# Supplementary Note: Sequence Changes in a Minibinder Against a Bulb-Type Lectin Domain-Containing Protein

The target is a bulb-type lectin domain-containing protein from Bacteroidota; the sequence shown may be one domain of it.

Target sequence: MYAWVVENTDAGRNFVAKIWKNGSGTSLTTGKAVARSVFVSGTDVYVAGYEYNGTHQVATVWKNGVTIPLSNGTSDMFANSVFVYGTDVYVAGREEVGPVYFAKIWKNGVLTTSANQLPLFGSYFHICK

Starting binder sequence: MKITIEAIDFEGNEVEEILEESSNLKYLRISQDEDGVHIFIVLKDGTEILYDYKDLKKITVEQ

Predicted structure:
């Protein structure tokens, strides 16, 4: 039996993701990380969120507890939603550069060139305003 | 499947919501805006559930 937890450990709305397997919990990160969505595909559990690297937020996916950064940490990037379609993993999020926001979409960890390449699965692919 | 949500309601009270379903979780999203924290849940049988709170403390999923 798997259990996984999203836990707010800071009044500043930081949500730390933890994974329990058979009563043994493991934090997905040791740092300042936020989990925003979970998608379950068969036995695989995907968590989308972001992790602070000391300077910028790094858009991140955790697959079965293994960290997969989506951005290189040179700007603030956020992963807000994850879903799996067939064998493909899609992540929606944004980049913030000063007051400007840019929609970002990753397919299998690779940033696409356009947000309009998203599959039309609105109920699963929710972008937070 | 069992989902336990520990949250703060719009009156500032701590609340606990327990969702027990025979279908397992497919998708969960936590979003936050000026109106609060929103938890959207989709189960494998197609069931969709939305919870709204002032703040979120913890979500536990057991399946």
């Amino acid at each position: 039996m798997y259990a996984w937890v999203v836990e707010n450990t800071d009044a500043g709305r930081n949500f730390v993701a933890k994974i329990w397997k058979n009563g043994s919990g493991t934090s997905l990160t040791t740092g300042k990380a936020v989990a925003r969505s979970v998608f379950v595909s068969g036995t695989d559990v995907y968590v989308a969120g972001y992790e602070y690297n000391g300077t910028h937020q790094v858009a991140t996916v955790w697959k079965n507890g293994v960290t997969i950064p989506l951005s290189n940490g040179t700007s603030d990037m956020f992963a807000n939603s994850v879903f799996v379609y067939g064998t493909d993993v899609y992540v929606a999020g944004r980049e913030e550069v000063g007051p400007v926001y840019f929609a970002k979409i990753w397919k299998n960890g690779v940033l696409t060139t356009s947000a309009n390449q998203l599959p039309l699965f609105g109920s699963y692919f929710h972008i937070c305003k | 499947m069992k989902i336990t949500i520990e949250a703060i309601d719009f009156e500032g009270n701590e609340v606990e919501e327990i969702l027990e379903e025979s279908s397992n979780l497919k998708y969960l999203r936590i979003s936050q805006d000026e109106d609060g924290v929103h938890i959207f849940i989709v189960l494998k049988d197609g069931t969709e559930i939305l919870y709204d709170y002032k703040d979120l403390k913890k979500i536990t999923v057991e399946q």

Every structure and every binding outcome in this note is a computational inference, not an observation.

## 1. R29Q, I30M, E34D, K58Y

As long as R29Q, I30M, E34D and K58Y are included, the binder is predicted to outbind the incumbent, here the starting design. All four are carried forward. R29 and I30 sit in binder strand 3. R29 reaches target S37, N80, S81 and H126, while I30 touches V6 and pairs through its backbone with R36. In the new model the binder shifts: M30 pairs with V38 and contacts V6, F15 and V38, and the Q29 side chain hydrogen-bonds to S81 and to the backbone of V82. Y58, in strand 5, keeps its contact with E7 but loses V5, and D34, in a loop, has no lasting contact. Methionine's apolar side chain plausibly suits the greasy patch around V6 and F15, but the four mutations arrive together and none can be credited alone.

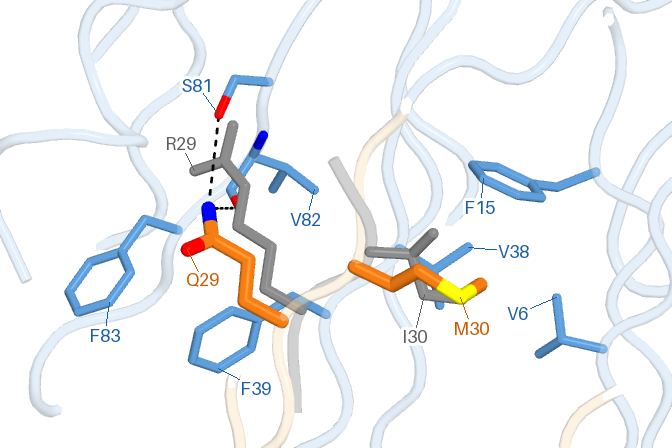
R29Q and I30M, with the old binder laid onto the new pose, near target residues V6, F15, V38, F39, S81, V82 and F83; old side chains are gray, new ones orange and target residues blue. Only one of the repeated predictions is pictured each time, with dashes for its possible hydrogen bonds; the text counts only contacts that most of the models share.

## 2. Q29H, L56V

The pair Q29H and L56V appears detrimental to binding, by a plain margin in the prediction, and the incumbent stays. In strand 3, H29 keeps the hydrogen bonds of Q29 to target S81 and the V82 backbone, and adds one to S37. In strand 5, L56 rests against target F15, whereas V56 hardly reaches it. Contacts from S31 to S37 and from Y58 to E7 also disappear. A likely contributor is valine's smaller size, which leaves less apolar surface against F15, though the two mutations are not separated.

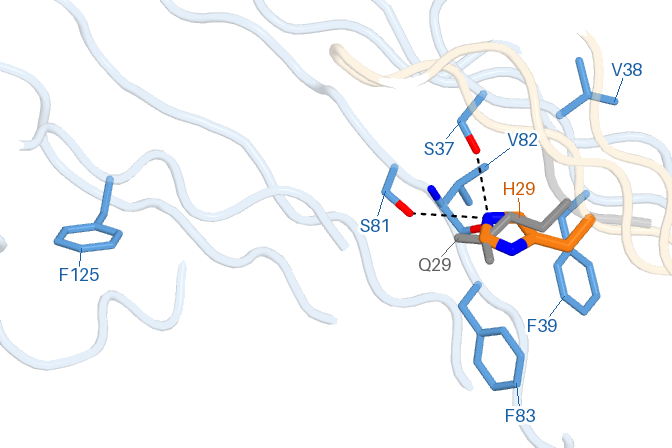
Q29H, with target residues S37, V38, F39, S81, V82, F83 and F125.

## 3. I59Y, T60V

Carrying I59Y and T60V, the binder forms an interaction with the target that is predicted to be weaker than that of the incumbent, which is retained. Both positions lie in strand 5. I59 pairs through its backbone with target V6 and also covers that valine with its side chain; Y59 keeps the side-chain contact but loses the pairing. T60 sits loosely by W4 and V5, while V60 contacts A3. Elsewhere, Q29 loses its hydrogen bond to S81 and Y58 its contact with E7. Tyrosine's greater bulk may disturb the strand pairing, but the share owed to T60V is unknown.

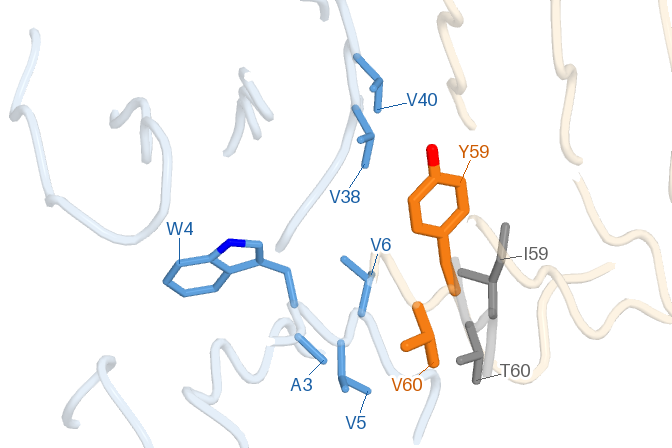
I59Y and T60V, with target residues A3, W4, V5, V6, V38 and V40.

## 4. Y27P

As long as Y27P is included, the binder is predicted to underperform the incumbent by a large margin, so Y27 remains. This residue lies in strand 3, where its aromatic ring contacts target F39 and F83. With P27, the modelling yields no binding arrangement that can be trusted, so no new contacts can be read. The likely reason is that proline has no backbone N–H to offer and fits poorly within a strand; it also removes the aromatic ring facing two target phenylalanines.

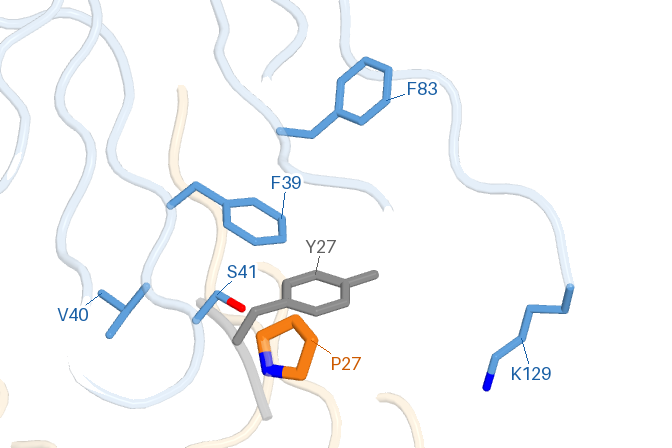
Y27P, with target residues F39, V40, S41, F83 and K129.

## 5. K26Y, L56R

Together, K26Y and L56R appear strongly detrimental to binding in the prediction, and the incumbent is unchanged. K26, at the start of strand 3, lies only loosely against target V40, S41 and G42. L56, in strand 5, has a firmer role, placing an apolar side chain on F15. The candidate gives no reliable pose. Replacing leucine with a charged arginine beside F15 is a plausible cause, although K26Y changes at the same time.

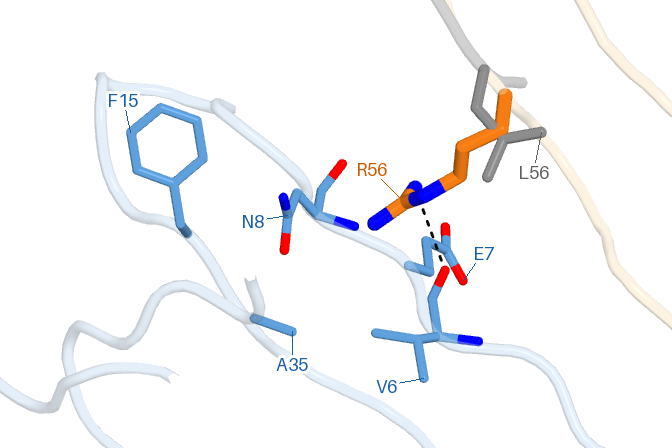
L56R, with target residues V6, E7, N8, F15 and A35.

## 6. L28I, I59V

Carrying L28I and I59V, the binder forms an interaction with the target that is predicted to be stronger than that of the incumbent, and both mutations are carried forward. I28, in strand 3, retains the backbone pairing and side-chain contact that L28 makes with target V40. V59, in strand 5, keeps the backbone pairing with V6 but gives up the side-chain contact. Two hydrogen bonds appear elsewhere: from the K26 backbone to S41, and from Q32 to N8. Both replacements stay apolar, which fits their valine neighbors; the new hydrogen bonds may account for the gain, but the contacts do not show which mutation matters.

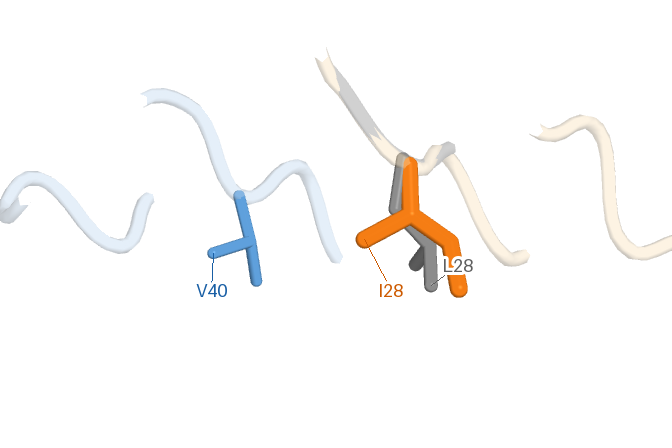
L28I, with target residue V40.

## 7. L56Q

As long as L56Q is included, the binder is predicted to underperform the incumbent, plainly though not drastically, and L56 is kept. L56 covers target F15 from strand 5. Q56 abandons that contact and instead hydrogen-bonds through its side chain to the backbone of V6. Y58 gains a contact with V5 and E62 one with M1, but Q32 loses its hydrogen bond to N8, and the backbone pairings of K57 with N8 and V61 with W4 vanish. With a single mutation the inference is cleaner: a polar side chain is a poor substitute for an apolar one beside F15.

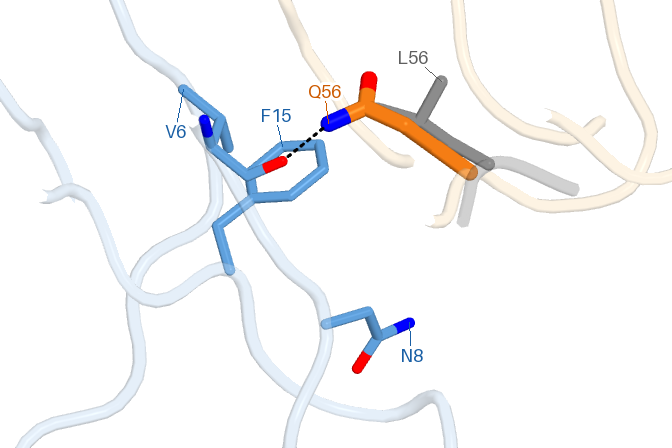
L56Q, with target residues V6, N8 and F15.

## 8. E62K

E62K appears inconsequential for binding: the prediction places it level with the incumbent, which stays as it is. Position 62 is near the end of strand 5, at the edge of the interface. E62 only grazes target M1, Y2 and A3, and K62 only grazes A3. Reversing the charge probably matters little because neither side chain has a firm partner.

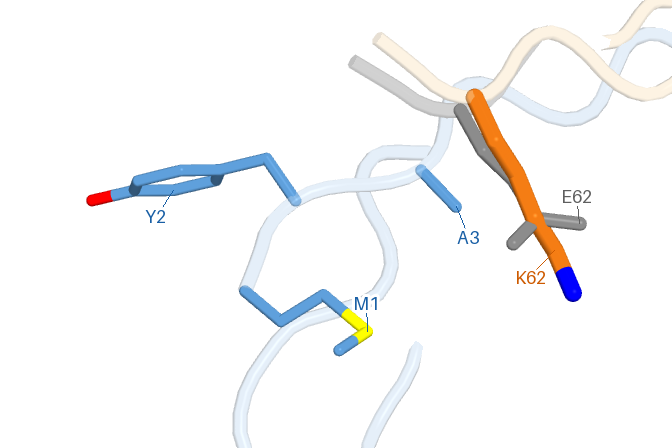
E62K, with target residues M1, Y2 and A3.

## 9. Q32E

Carrying Q32E, the binder forms an interaction with the target that is predicted to be far weaker than that of the incumbent, so Q32 remains. In strand 3, Q32 hydrogen-bonds to target N8 and, through its side chain, to the backbone of R13; it also lies against R13, F15 and R36 and pairs with the R36 backbone. E32 keeps the pairing and the contact with F15 and forms salt bridges with R13 and R36, yet loses the hydrogen bonds to N8 and the R13 backbone. Those losses may contribute, but the contacts do not explain so large a drop. Opposite charges alone do not guarantee a better predicted interface.

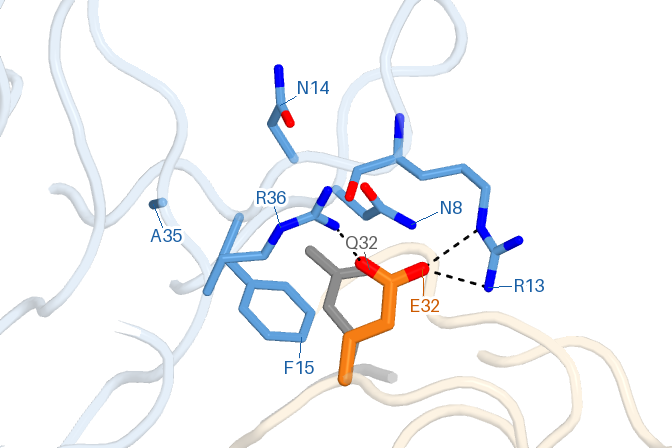
Q32E, with target residues N8, R13, N14, F15, A35 and R36.

## 10. Q29T, M30Q, V59I, V61Y

As long as Q29T, M30Q, V59I and V61Y are included, the binder is predicted to fall far behind the incumbent, and none is kept. The first two alter strand 3: Q29 hydrogen-bonds to target S81 and the V82 backbone, and M30 covers V6 and V38. The others alter strand 5, where V59 pairs with V6 and V61 both pairs with and contacts W4. No dependable pose emerges. Placing polar glutamine at apolar position 30 is one plausible problem, but the mutations cannot be disentangled.

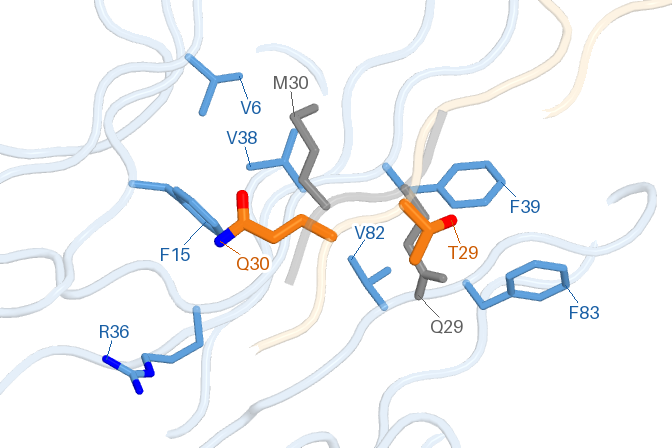
Q29T and M30Q, laid onto the earlier design's pose, with target residues V6, F15, R36, V38, F39, V82 and F83.

## 11. Q29S, S31P, D35S, K57L

The set Q29S, S31P, D35S and K57L appears severely detrimental to binding in the prediction; the incumbent stands. In strand 3, Q29 supplies side-chain hydrogen bonds to target S81 and the V82 backbone, and S31 touches S37. K57, in strand 5, pairs through its backbone with N8, while D35, in a loop, has no steady partner. The modelled complex is too uncertain to interpret. Proline inside strand 3 is a reasonable suspect, but its effect is not isolated here.

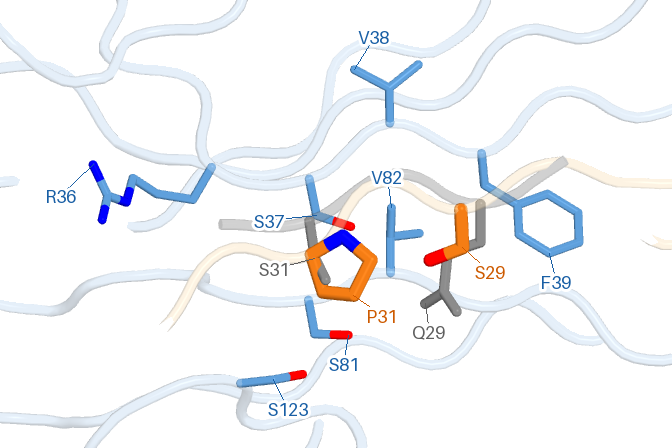
Q29S and S31P, laid onto the earlier design's pose, with target residues R36, S37, V38, F39, S81, V82 and S123.

## 12. V61F

Carrying V61F, the binder forms an interaction with the target that is predicted to be stronger than that of the incumbent, and F61 is carried forward. V61, in strand 5, pairs with target W4 through its backbone and touches the tryptophan's side chain. F61 keeps both interactions and extends to Y2. Binder I28, M30 and V59 also come into contact with W4. The larger aromatic side chain plausibly offers more surface to Y2 and W4, and since this mutation is tested alone, the predicted gain belongs to it.

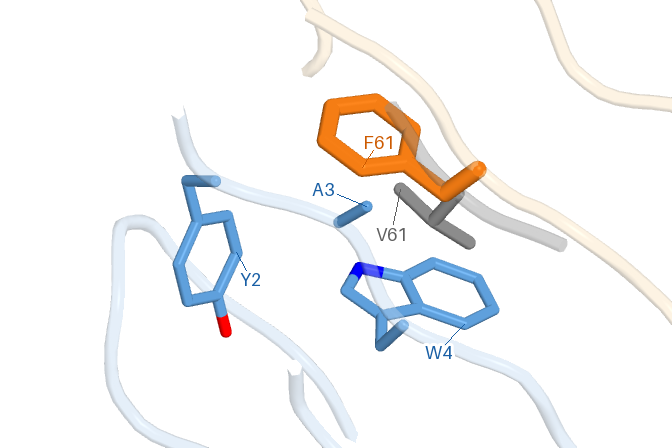
V61F, with target residues Y2, A3 and W4.

## 13. K26Q

As long as K26Q is included, the binder is predicted to do somewhat less well than it should to displace the incumbent: it ranks plainly below it, and K26 is kept. At the start of strand 3, K26 uses its backbone to hydrogen-bond to target S41, and Q26 does exactly the same. The mutation removes a positive charge, but neither side chain has a listed partner, so the contacts leave the drop unexplained.

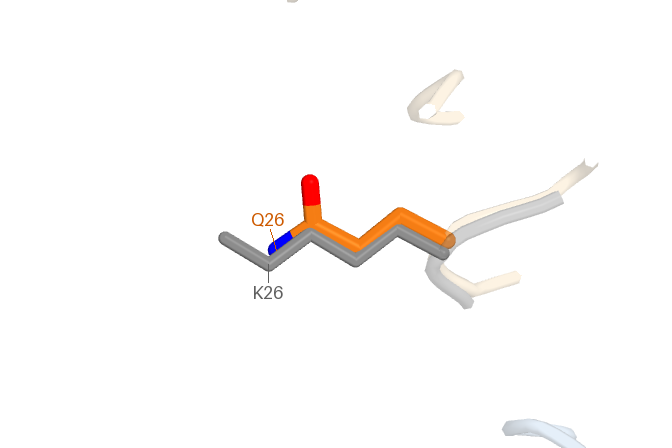
K26Q, with no target residue close enough to be drawn.

## 14. I28D, M30W, Y58K, E62L

Together, I28D, M30W, Y58K and E62L appear heavily detrimental to binding in the prediction, and the incumbent is retained. In strand 3, I28 covers target W4 and V40, and M30 covers W4, V6, F15 and V38. In strand 5, Y58 rests on E7 and E62 just reaches Y2. The candidate offers no credible pose. A charged aspartate in the apolar setting of W4 and V40 is a likely liability, though M30W also changes size considerably and the effects are not separated.

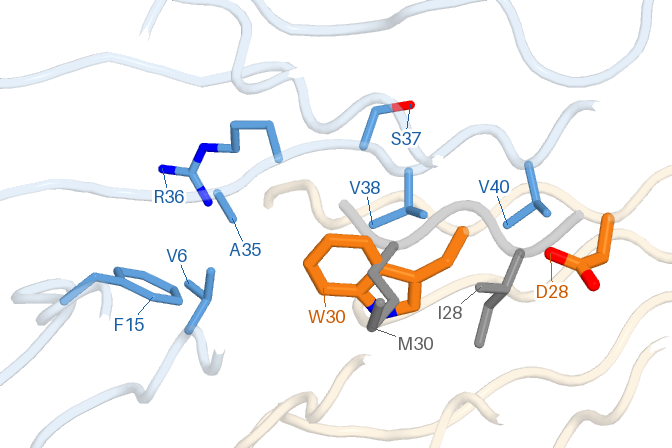
M30W and I28D, with target residues V6, F15, A35, R36, S37, V38 and V40.

## 15. I8E, K26Q, Y27F, F61Q

Carrying I8E, K26Q, Y27F and F61Q, the binder forms an interaction with the target that is predicted to be stronger than that of the incumbent, and all four are carried forward. Position 8, in strand 1, has no steady target contact before or after. Q26 keeps the backbone hydrogen bond to target S41, and F27 keeps the contacts of Y27 with F39, S41 and F83. Q61 gives up Y2 but still pairs with and touches W4, to which it adds a hydrogen bond. Y58 gains V5, and T60 hydrogen-bonds to the W4 backbone. These added polar contacts may help, but credit stays shared; K26Q alone is predicted to weaken the previous incumbent.

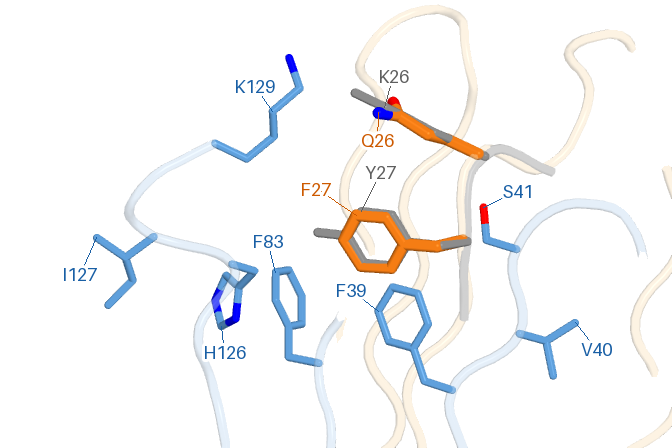
Y27F and K26Q, with target residues F39, V40, S41, F83, H126, I127 and K129.

## 16. Q29E, F40Y

As long as Q29E and F40Y are included, the binder is predicted to trail the incumbent by a wide margin, and neither is kept. Q29, in strand 3, hydrogen-bonds to target S81 and the V82 backbone and touches F39; F40, in strand 4, lies against H126. The modelling finds no pose worth trusting. Q29E brings a negative charge to a site served by a neutral side chain, which may be unfavorable, but F40Y could also contribute.

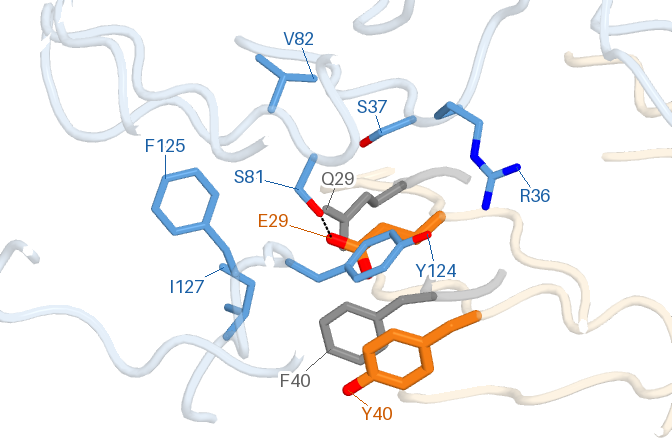
Q29E and F40Y, with target residues R36, S37, S81, V82, Y124, F125 and I127.

## 17. F40E, L50M, L56F, Q61R

The combination of F40E, L50M, L56F and Q61R appears strongly detrimental to binding in the prediction, and the incumbent remains. In strand 4, F40 leaves target H126, and E40 forms a salt bridge with K129. In strand 5, M50 newly touches H126, F56 adds V6, E7 and N8 to the F15 contact, and R61 stays on W4 while its side chain hydrogen-bonds to the G42 backbone. Against this, I28 loses V40, Q29 loses its bond to S81 and Q32 its bond to N8. Those losses may matter, yet the contacts do not fully account for the size of the drop.

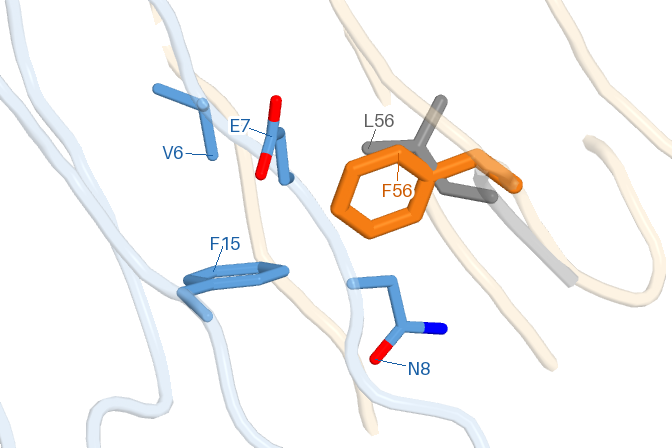
L56F, with target residues V6, E7, N8 and F15.

## 18. I28V, E48P, L56M, Q61M

Carrying I28V, E48P, L56M and Q61M, the binder forms an interaction with the target that is predicted to be much weaker than that of the incumbent, which is unchanged. I28 covers target W4 and V40 from strand 3; L56 covers F15 and Q61 hydrogen-bonds to W4, both from strand 5. E48, also in strand 5, has no steady target contact. No convincing pose results. Proline at position 48 may disrupt the strand from within the binder, but the other three mutations prevent a firm assignment.

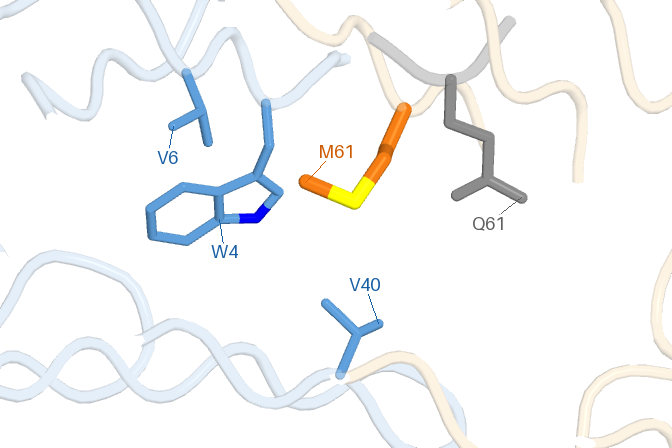
Q61M, with target residues W4, V6 and V40.

## 19. F27I, Q29M, Q32Y, H38M

As long as F27I, Q29M, Q32Y and H38M are included, the binder is predicted to perform far worse than the incumbent, and all are set aside. Three fall in strand 3: F27 contacts target F39, S41 and F83, Q29 hydrogen-bonds to S81 and the V82 backbone, and Q32 hydrogen-bonds to N8. H38, in strand 4, has no steady contact. The pose is again unreliable. Q29M cannot replace glutamine's side-chain hydrogen bonds, a plausible but unisolated cause.

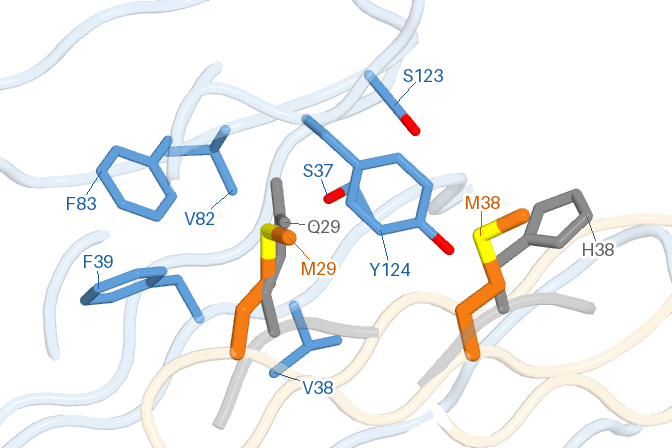
Q29M and H38M, laid onto the earlier design's pose, with target residues S37, V38, F39, V82, F83, S123 and Y124.

## The best design

The best design overall is the one formed with I8E, K26Q, Y27F and F61Q, on top of the mutations carried forward earlier. It is predicted to bind far better than the starting design, with a confidently modelled interface.

Final binder sequence: MKITIEAEDFEGNEVEEILEESSNLQFIQMSQDDDGVHIFIVLKDGTEILYDYKDLKYVTQEQ

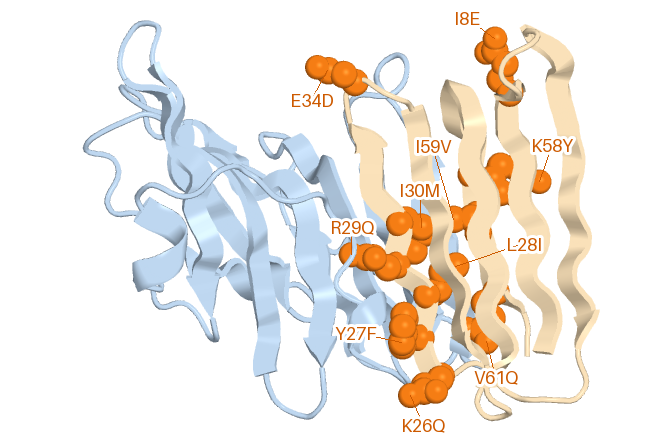
The whole final complex, with the target pale blue, the binder pale orange and the side chains that differ from the start shown as orange spheres.

## What this target wants from a binder

The predictions favor two binder strands, 3 and 5, that pair with the target's backbone while presenting different side chains along their length. Position 27 favors an aromatic side chain facing F39 and F83: tyrosine and phenylalanine both appear in successful designs. Positions 28 and 30 favor apolar side chains near W4, V6, F15 and V38–V40, with isoleucine and methionine in the best design. Position 56 favors leucine against F15; glutamine alone is predicted to weaken binding, and every other replacement sits in a losing candidate.

Polar positions are just as particular. Glutamine at 29 serves S81 and the V82 backbone, and its replacements all occur in losing groups. Glutamine at 32 serves N8, and glutamate there is strongly disfavored even on its own, despite its salt bridges. Position 61 is more permissive beside W4: phenylalanine improves on valine, and glutamine belongs to the best design. Position 59 accepts isoleucine or valine, while position 62 seems indifferent to charge. Lysine or glutamine at 26 remains an open question, because its effect changes with context.

What to avoid, on these predictions, is proline in the strands, most clearly at 27, and polar or charged side chains against F15. Charge at 28 or 29 also looks risky, though only grouped mutations suggest it.